Scientist: The starting design is a nanobody with this sequence: EVQLVESGGGLVQPGGSLRLSCAASDYITRFRAMGWYRQAPGKGREFVAAISRDGSTNYADSVKGRFTISRDNSKNTVYLQMNSLRAEDTAVYYCAAKLGRDSDYDYWGQGTQVTVSS

Its target is an M23 family metallopeptidase from Clostridiaceae, or possibly one domain of it: MIQPKPQPKKKHRQQKPQQTNAAKSLVLNFNDSTRMTWPVRGNVILDYSMDKTIYFPTLDQYKCNPGVVIQGDVSTPVVAPANAKVQEIGSNEEIGNYVVLNMGNKYTAVCGQLKELKVTANEYVKEGQVLGYIAEPTKYYSVEGANLFFEVTHEDKAIDPLDHMQ

Backbone model:
């Protein structure tokens, strides 16, 4: 019997938690009335602002913010804000390790500044399921300190996550 | 299930002062606004004061110059300093908190009685 072997170029299939709480598929029905669970509880220290710029202390710059920045301690669990499919796992200099969640109806969420991820690409997750943990902040948020970067989009345009919070 | 608990009400003479407190069970920086409403016997609930997350304040005309809303984010508490109290300020005072920009206030306290009487 040939055992399946992870292919090097399909790293998002390397390791996945199975399944009990993540059905092989979930109904993804986020809509304009949906209220999300907070992915982490903490102070909102940088607001969503796309119509005007806000001050980013680490950068010493004014810029738009497509999400919110929520203060939290390193290693605090970060949970899925709604039923979702993990669309992408990645990393960049600004928000570190991140997870992109497809919540249905062209709504997506990004959770950044993460470590020790508990999910893999294409996995279904339930609202409240742990995705990972808050990491040390990237150099782009050193003054702000440990945080979760949390962005929500609808039809590829950033929207204010607080309009959909519980 | 945010809980808001008011305190500091009581009986006071006209011209006197009271300070109301509203302790929240969650981080108050999560709300777009927090504020105070009041309801006198036989009347509807009326707006008194609000403080937005950015610190800006708004007051009903009937209380401007006499009442001051403030907050302490480290204690998750909002305050209403009420000076120069008048008989018409007698009411149950309610704390409220707002999440969504397009809705009324989402969370309400149980209220604290303020009575201004000789």
């Amino acid at each position: 019997m040939i055992q399946p072997k992870p292919q090097p170029k399909k790293k998002h299939r390397q390791q996945k938690p199975q399944q009990t709480n993540a059905a092989k598929s979930l109904v993804l029905n986020f809509n304009d009335s949906t209220r999300m669970t907070w992915p982490v509880r903490g102070n909102v220290i940088l607001d969503y602002s796309m119509d005007k710029t806000i001050y980013f202390p680490t950068l010493d710059q004014y810029k738009c913010n497509p999400g919110v920045v929520i203060q939290g301690d390193v290693s605090t669990p970060v949970v899925a804000p709604a039923n979702a499919k993990v669309q992408e796992i990645g990393s960049n200099e600004e928000i570190g390790n991140y997870v992109v969640l497809n919540m249905g109806n062209k709504y997506t969420a990004v959770c950044g500044q993460l470590k020790e991820l508990k999910v893999t690409a294409n996995e279904y997750v339930k609202e409240g399921q742990v995705l990972g943990y808050i990491a040390e902040p990237t150099k782009y948020y050193s003054v702000e300190g440990a945080n979760l970067f949390f962005e929500v989009t609808h039809e590829d345009k950033a929207i204010d996550p607080l309009d959909h919070m519980q | 299930e945010v809980q808001l608990v008011e305190s500091g009400g009581g009986l006071v003479q006209p011209g006197g002062s009271l300070r109301l407190s509203c302790a929240a069970s969650d981080y108050i920086t999560r709300f777009r606004a927090m504020g105070w409403y009041r309801q006198a016997p036989g009347k509807g609930r009326e707006f008194v004061a609000a403080i937005s997350r950015d610190g800006s304040t708004n007051y009903a005309d009937s209380v401007k110059g006499r009442f001051t809303i403030s907050r302490d984010n480290s204690k998750n508490t909002v305050y209403l300093q009420m000076n120069s109290l008048r008989a018409e300020d007698t009411a149950v005072y309610y704390c409220a908190a707002k999440l969504g920009r397009d809705s009324d206030y989402d969370y309400w306290g149980q209220g604290t009685q303020v009575t201004v009487s000789s």

How does the nanobody sit on it?

Colleague: It has no reliable placement at the outset. All structures and binding outcomes here are computed predictions, not assay measurements. Residues are numbered sequentially along each chain, without an antibody numbering scheme.

Scientist: What does D26Q/R30F do in the binder's first binding loop, CDR1?

Colleague: Predicted affinity decreases. The substitutions replace opposite charges with a neutral amide and an aromatic ring. Neither design has a dependable pose, so contacts cannot explain the loss.

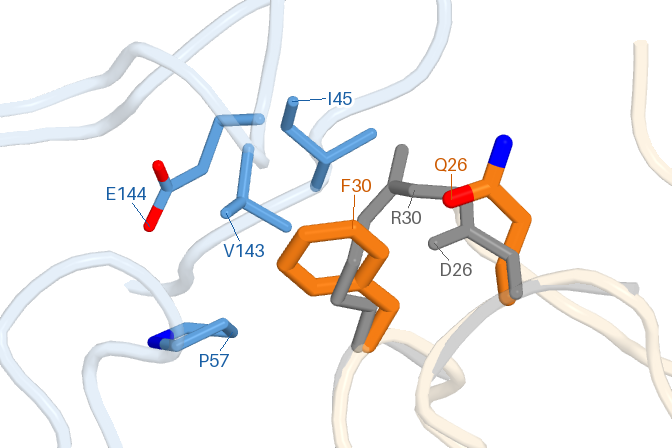
D26Q/R30F is overlaid near target Ile45, Pro57, Val143 and Glu144, with old side chains gray, new ones orange and target residues blue. Dashes in these pictures mark polar contacts in a single prediction; the text counts only contacts that most of the models share.

Scientist: And Y27K/R32G, in the same loop?

Colleague: That gives a predicted loss against the start. Lysine replaces a ring, and glycine removes a long side chain while freeing the backbone. Where the nanobody sits remains uncertain.

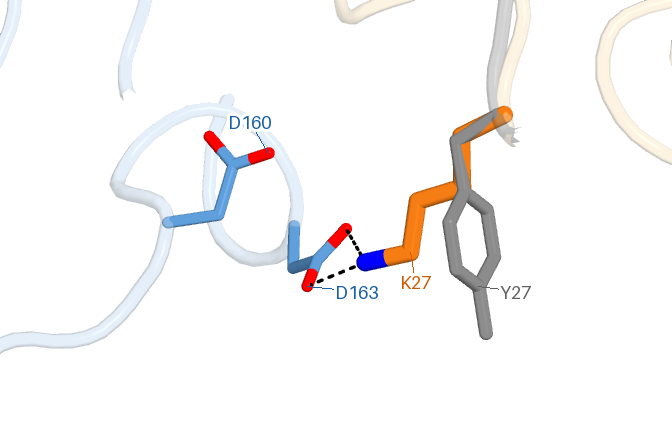
An overlay shows Y27K with target Asp160 and Asp163.

Scientist: How does Y27T/R30F compare?

Colleague: Predicted affinity decreases here too. CDR1 gives up a ring at position 27 and acquires one at 30 without finding a clear site.

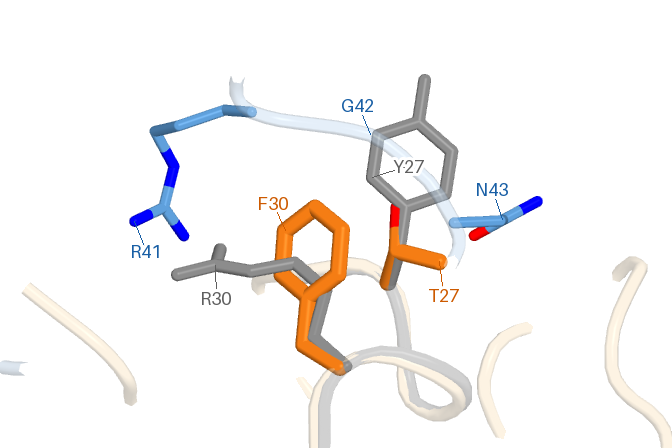
Y27T/R30F is overlaid beside target Arg41, Gly42 and Asn43.

Scientist: What about R30W/R53Y, which also involves CDR2?

Colleague: It is a predicted loss. Two arginines become aromatic residues, but there is still no trustworthy interface to interpret. The starting design remains the current lead.

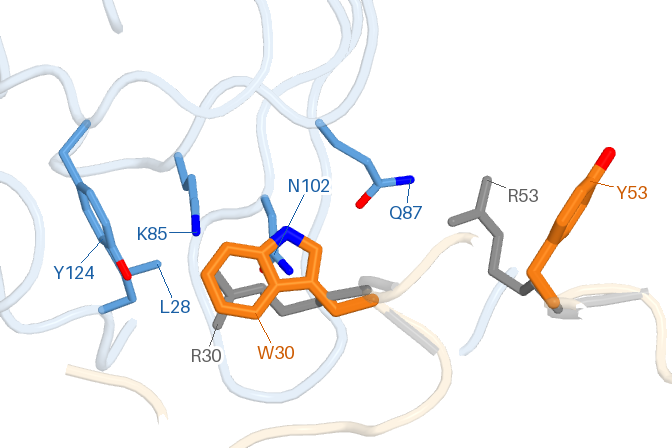
An overlay shows R30W/R53Y with target Leu28, Lys85, Gln87, Asn102 and Tyr124.

Scientist: What happens with Y27D/T29Y?

Colleague: Predicted affinity decreases. This variant puts an acid and a bulky ring into CDR1. Its placement is unresolved, as is the cause of the loss.

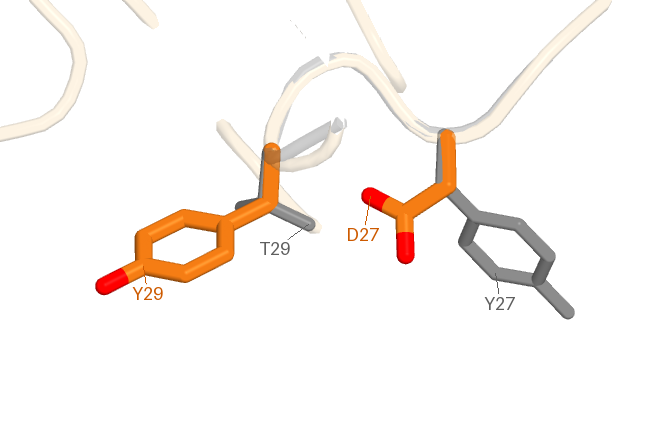
Y27D/T29Y is overlaid with no target residue close enough to be drawn.

Scientist: And R30Y/R32Y?

Colleague: Predicted affinity increases greatly, and the nanobody now has a well-defined pose. Binder Tyr30 rests against target Trp38, Arg41, Gly42 and Val44 and hydrogen-bonds to the Gly42 backbone. Tyrosine plausibly suits this patch because its ring covers nonpolar surface while its hydroxyl can satisfy a polar group.

Binder Tyr32 makes no consistent contact. That points toward Tyr30, but the substitutions arrive together, so neither can take sole credit. Both carry forward in the current lead.

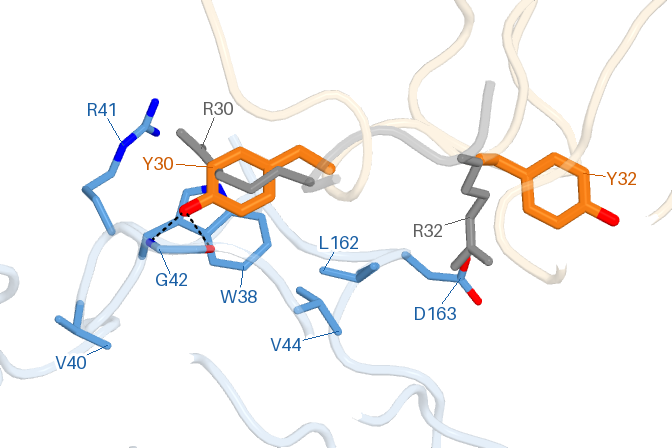
R30Y/R32Y is shown with target Trp38, Arg41, Gly42, Val44, Leu162 and Asp163.

Scientist: From there, what does Y27R/R53L do?

Colleague: It brings a large predicted loss, and the pose becomes uncertain. In the current lead, binder Tyr27 lies along target Arg41, Gly42 and Asn43. Binder Arg53 touches target Asp47 and Leu162 and forms salt bridges with Asp47 and Asp160. Leucine cannot pair with those acids, while arginine at 27 would bring positive charge near target Arg41. Either could be responsible.

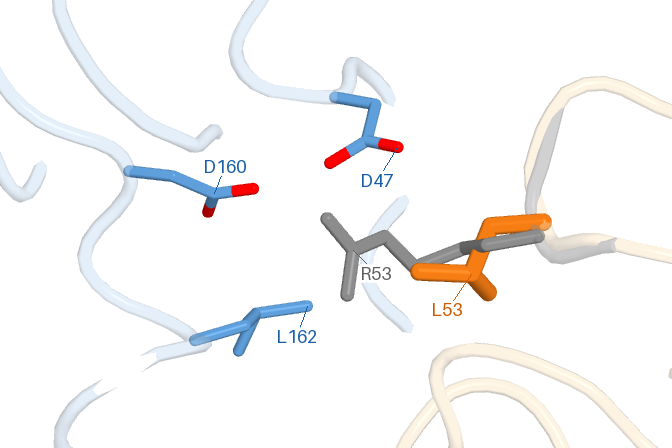
R53L is overlaid beside target Asp47, Asp160 and Leu162.

Scientist: How does T29S/Y30I fare?

Colleague: Predicted affinity decreases sharply, with no reliable placement left. Binder Thr29 normally hydrogen-bonds to target Asn43 and the backbone of Val44, and also leans against Val44. Serine keeps the hydroxyl but lacks the methyl group, and isoleucine offers neither the flat ring nor the hydroxyl of binder Tyr30. Together they probably spoil the fit to this target loop.

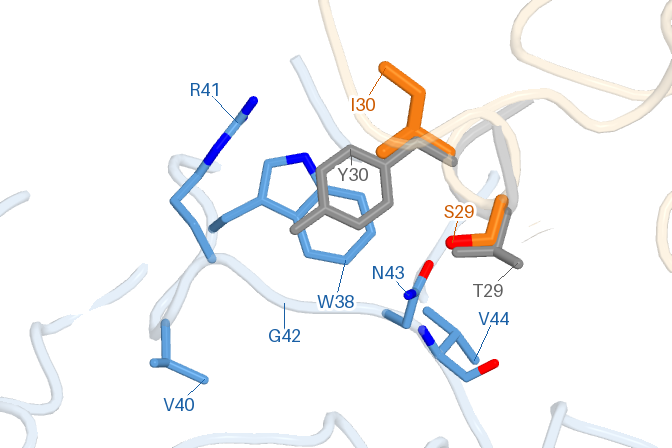
An overlay shows T29S/Y30I with target Trp38, Arg41, Gly42, Asn43 and Val44.

Scientist: What about G100R, in CDR3?

Colleague: This single substitution gives a large predicted gain and joins the current lead. Binder Gly100 has no persistent contact, whereas Arg100 lies against target Arg35 and hydrogen-bonds to the backbones of target Asp163 and Met165. The added reach and hydrogen bonds appear to outweigh having two positive charges close together. Elsewhere, binder Arg53 loses its close packing with target Asp47 but keeps the salt bridge.

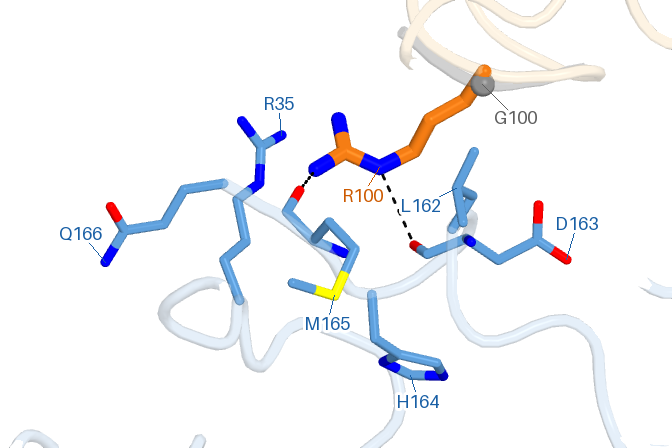
G100R is shown with target Arg35 and the stretch from Leu162 to Gln166.

Scientist: And R101K, next door?

Colleague: Predicted affinity is essentially unchanged. Both side chains are positive, and neither engages the target steadily in this setting. Binder Arg53 packs against target Asp47 again, with no evident benefit. The current lead keeps Arg101.

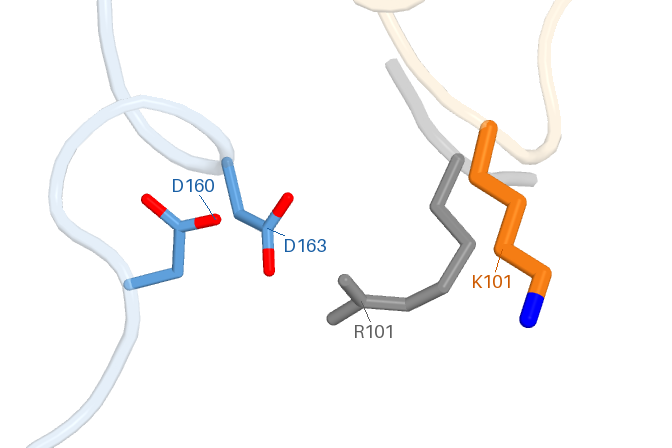
R101K is shown with target Asp160 and Asp163.

Scientist: What comes of Y27H/L99E?

Colleague: A large predicted loss. Binder His27 still touches target Gly42 and Asn43 and adds a hydrogen bond to Asn43, but it lacks tyrosine's contact with Arg41. Binder Thr29 also loses its own bond to Asn43. In CDR3, Glu99 only grazes target Gln166, where Leu99 had no lasting contact. The smaller ring may cover the loop less well, or the acid may be poorly accommodated; this variant cannot separate the two.

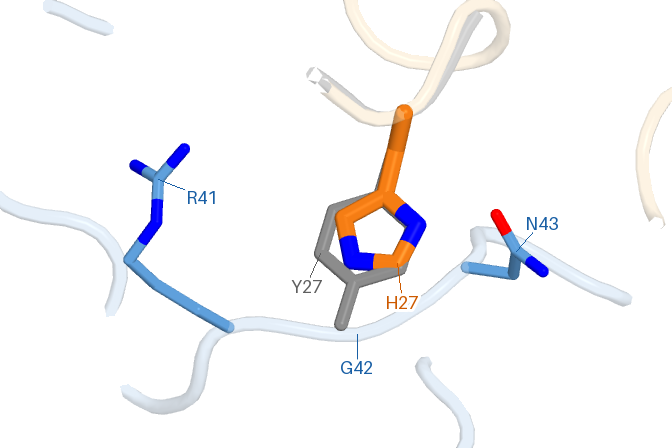
Y27H is shown beside target Arg41, Gly42 and Asn43.

Scientist: How about Y30E/R100I?

Colleague: Predicted affinity decreases steeply, and the pose is no longer dependable. Glutamate would put a charge where the binder's ring meets target Trp38 and Val44. Isoleucine's side chain cannot donate hydrogen bonds to the target backbone as arginine's can. Both are plausible costs.

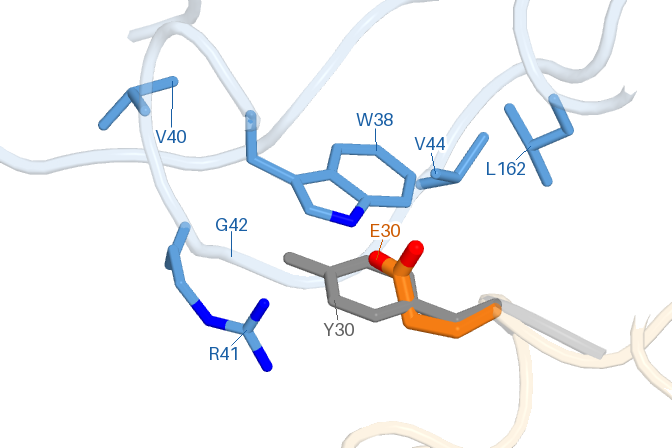
Y30E is overlaid near target Trp38, Arg41, Gly42 and Val44.

Scientist: What does R53F do by itself?

Colleague: It causes a large predicted loss and leaves the placement unresolved. Phenylalanine could in principle still touch target Leu162, but it cannot replace the salt bridges from binder Arg53 to target Asp47 and Asp160. With only one residue changed, this suggests that the acidic patch needs a positive partner.

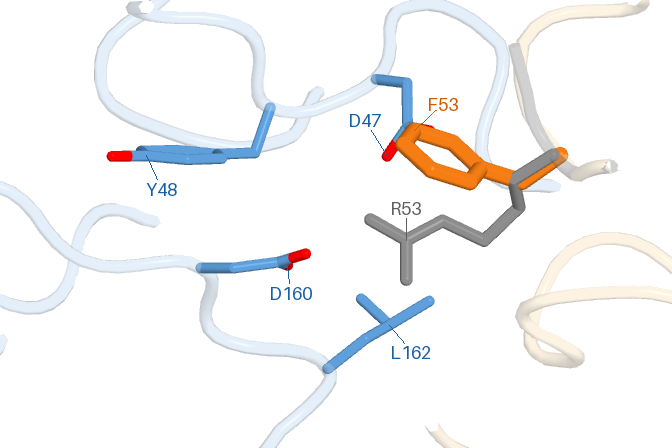
An overlay shows R53F with target Asp47, Tyr48, Asp160 and Leu162.

Scientist: And Y30G/D54Y?

Colleague: Predicted affinity decreases greatly, again without a clear pose. Glycine removes the whole side chain of binder Tyr30. Binder Asp54 lies against target Lys52 and forms a salt bridge that neutral tyrosine cannot make. Two parts of the interface change at once, so their shares of the loss are unknown.

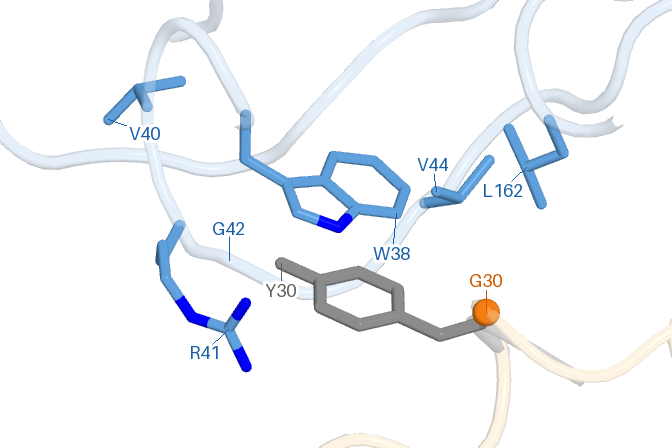
Y30G is overlaid beside target Trp38, Arg41, Gly42 and Val44.

Scientist: What happens with K98A/L99Q in CDR3?

Colleague: Predicted affinity increases, and both substitutions enter the current lead. Neither old residue contacts the target consistently, nor does Ala98, but binder Gln99 hydrogen-bonds to the backbone of target Gln166, something leucine's side chain cannot do.

Other contacts shift too. Binder Tyr32 now rests on target Leu162 and bonds to the backbones of Leu162 and Asp163, while binder Arg100 gives up its bonds to the target backbone. The gain may reflect this rearrangement as well as the new amide, and either substitution could contribute.

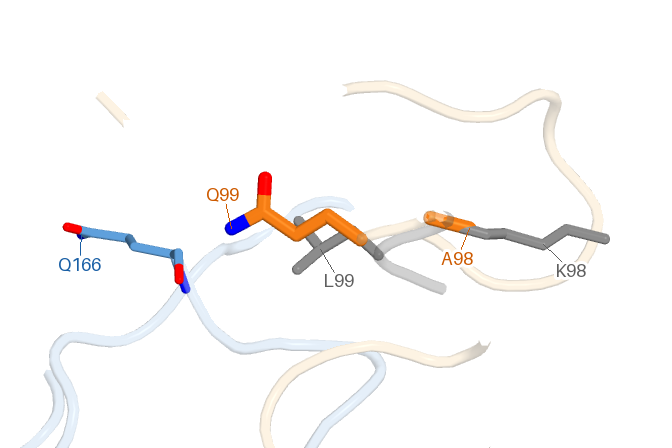
K98A/L99Q is shown with target Gln166.

Scientist: How does R53F behave in this background?

Colleague: Once more there is a large predicted loss, and the defined pose disappears. Binder Arg53 still pairs with target Asp47 and Asp160 in the current lead, and the rearranged contacts apparently cannot make up for its removal.

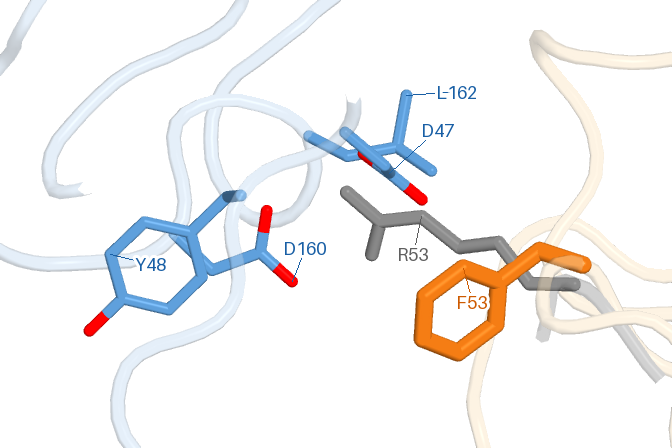
R53F is overlaid among target Asp47, Tyr48, Asp160 and Leu162.

Scientist: What about Y32R/Q99L?

Colleague: Predicted affinity decreases with these two returns to the starting residues. Binder Tyr32 packs against target Leu162 and Asp163, bonding to both backbones and to the Asp163 side chain. Arg32 instead forms salt bridges with target Asp160 and Asp163. However, binder Arg101 pairs with those same acids in the current lead and now loses them, so one arginine seems merely to displace another.

Binder Leu99 also loses the bond to target Gln166, although binder Arg100 regains one to the backbone of target Met165. A new salt bridge has to be weighed against whatever it replaces.

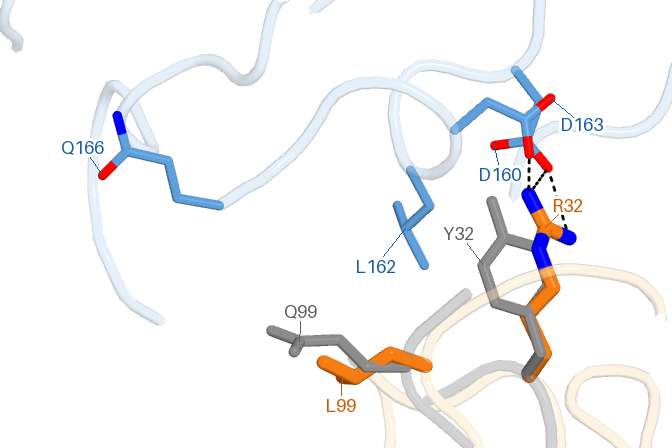
Y32R/Q99L is shown with target Asp160, Leu162, Asp163 and Gln166.

Scientist: And Y32I/R100T?

Colleague: That is a predicted loss. Binder Ile32 only brushes target Leu162 and makes none of tyrosine's hydrogen bonds. Binder Thr100 removes the like-charge pairing with target Arg35 but hardly reaches that residue. Both shorter side chains probably leave useful surface uncovered.

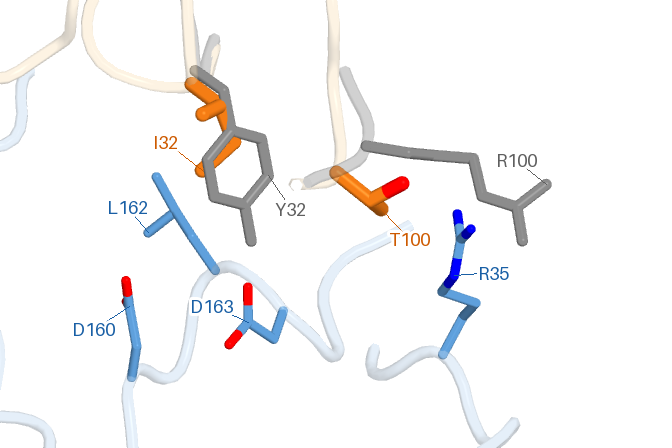
Y32I/R100T is shown with target Arg35, Asp160, Leu162 and Asp163.

Scientist: Which design comes out best overall?

Colleague: The one carrying R30Y/R32Y/K98A/L99Q/G100R, with a confidently modelled interface and a large predicted gain over the start. Its sequence is: EVQLVESGGGLVQPGGSLRLSCAASDYITYFYAMGWYRQAPGKGREFVAAISRDGSTNYADSVKGRFTISRDNSKNTVYLQMNSLRAEDTAVYYCAAAQRRDSDYDYWGQGTQVTVSS

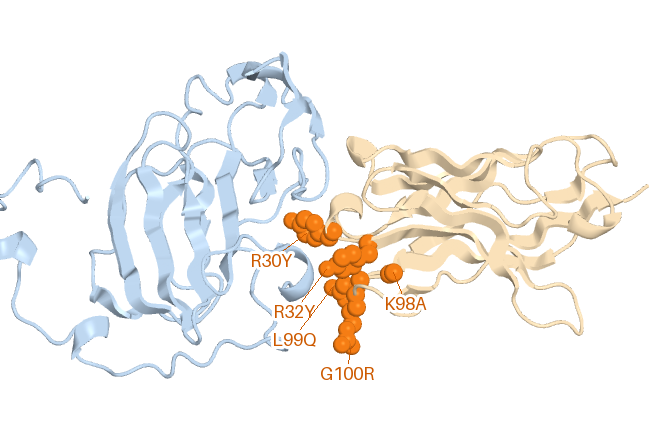
The whole final complex shows the target in pale blue, the binder in pale orange and the side chains that differ from the start as orange spheres.

Scientist: So what does this target want from a binder?

Colleague: In CDR1, the predictions favor tyrosines at 27 and 30 and threonine at 29, combining packing with hydrogen bonds along the target loop from Trp38 to Val44. Binder Asp26 adds a salt bridge to target Arg41. In CDR2 they favor complementary charges: Arg53 for target Asp47 and Asp160, and Asp54 for target Lys52.

Near the target's C-terminal end, they favor polar side chains with reach. Binder Tyr32 meets target Leu162 and Asp163, binder Gln99 meets Gln166, and binder Arg101 pairs with Asp160 and Asp163, while binder Arg100 lies against nearby Arg35.

The support is most direct for the binder's arginines at 53 and 100, since most other positions change only in pairs. With that caution, the predictions argue against hydrophobic replacements at 53, giving up the tyrosines at 27, 30 or 32, neutralizing 54, putting an acid at 99 or shortening 100.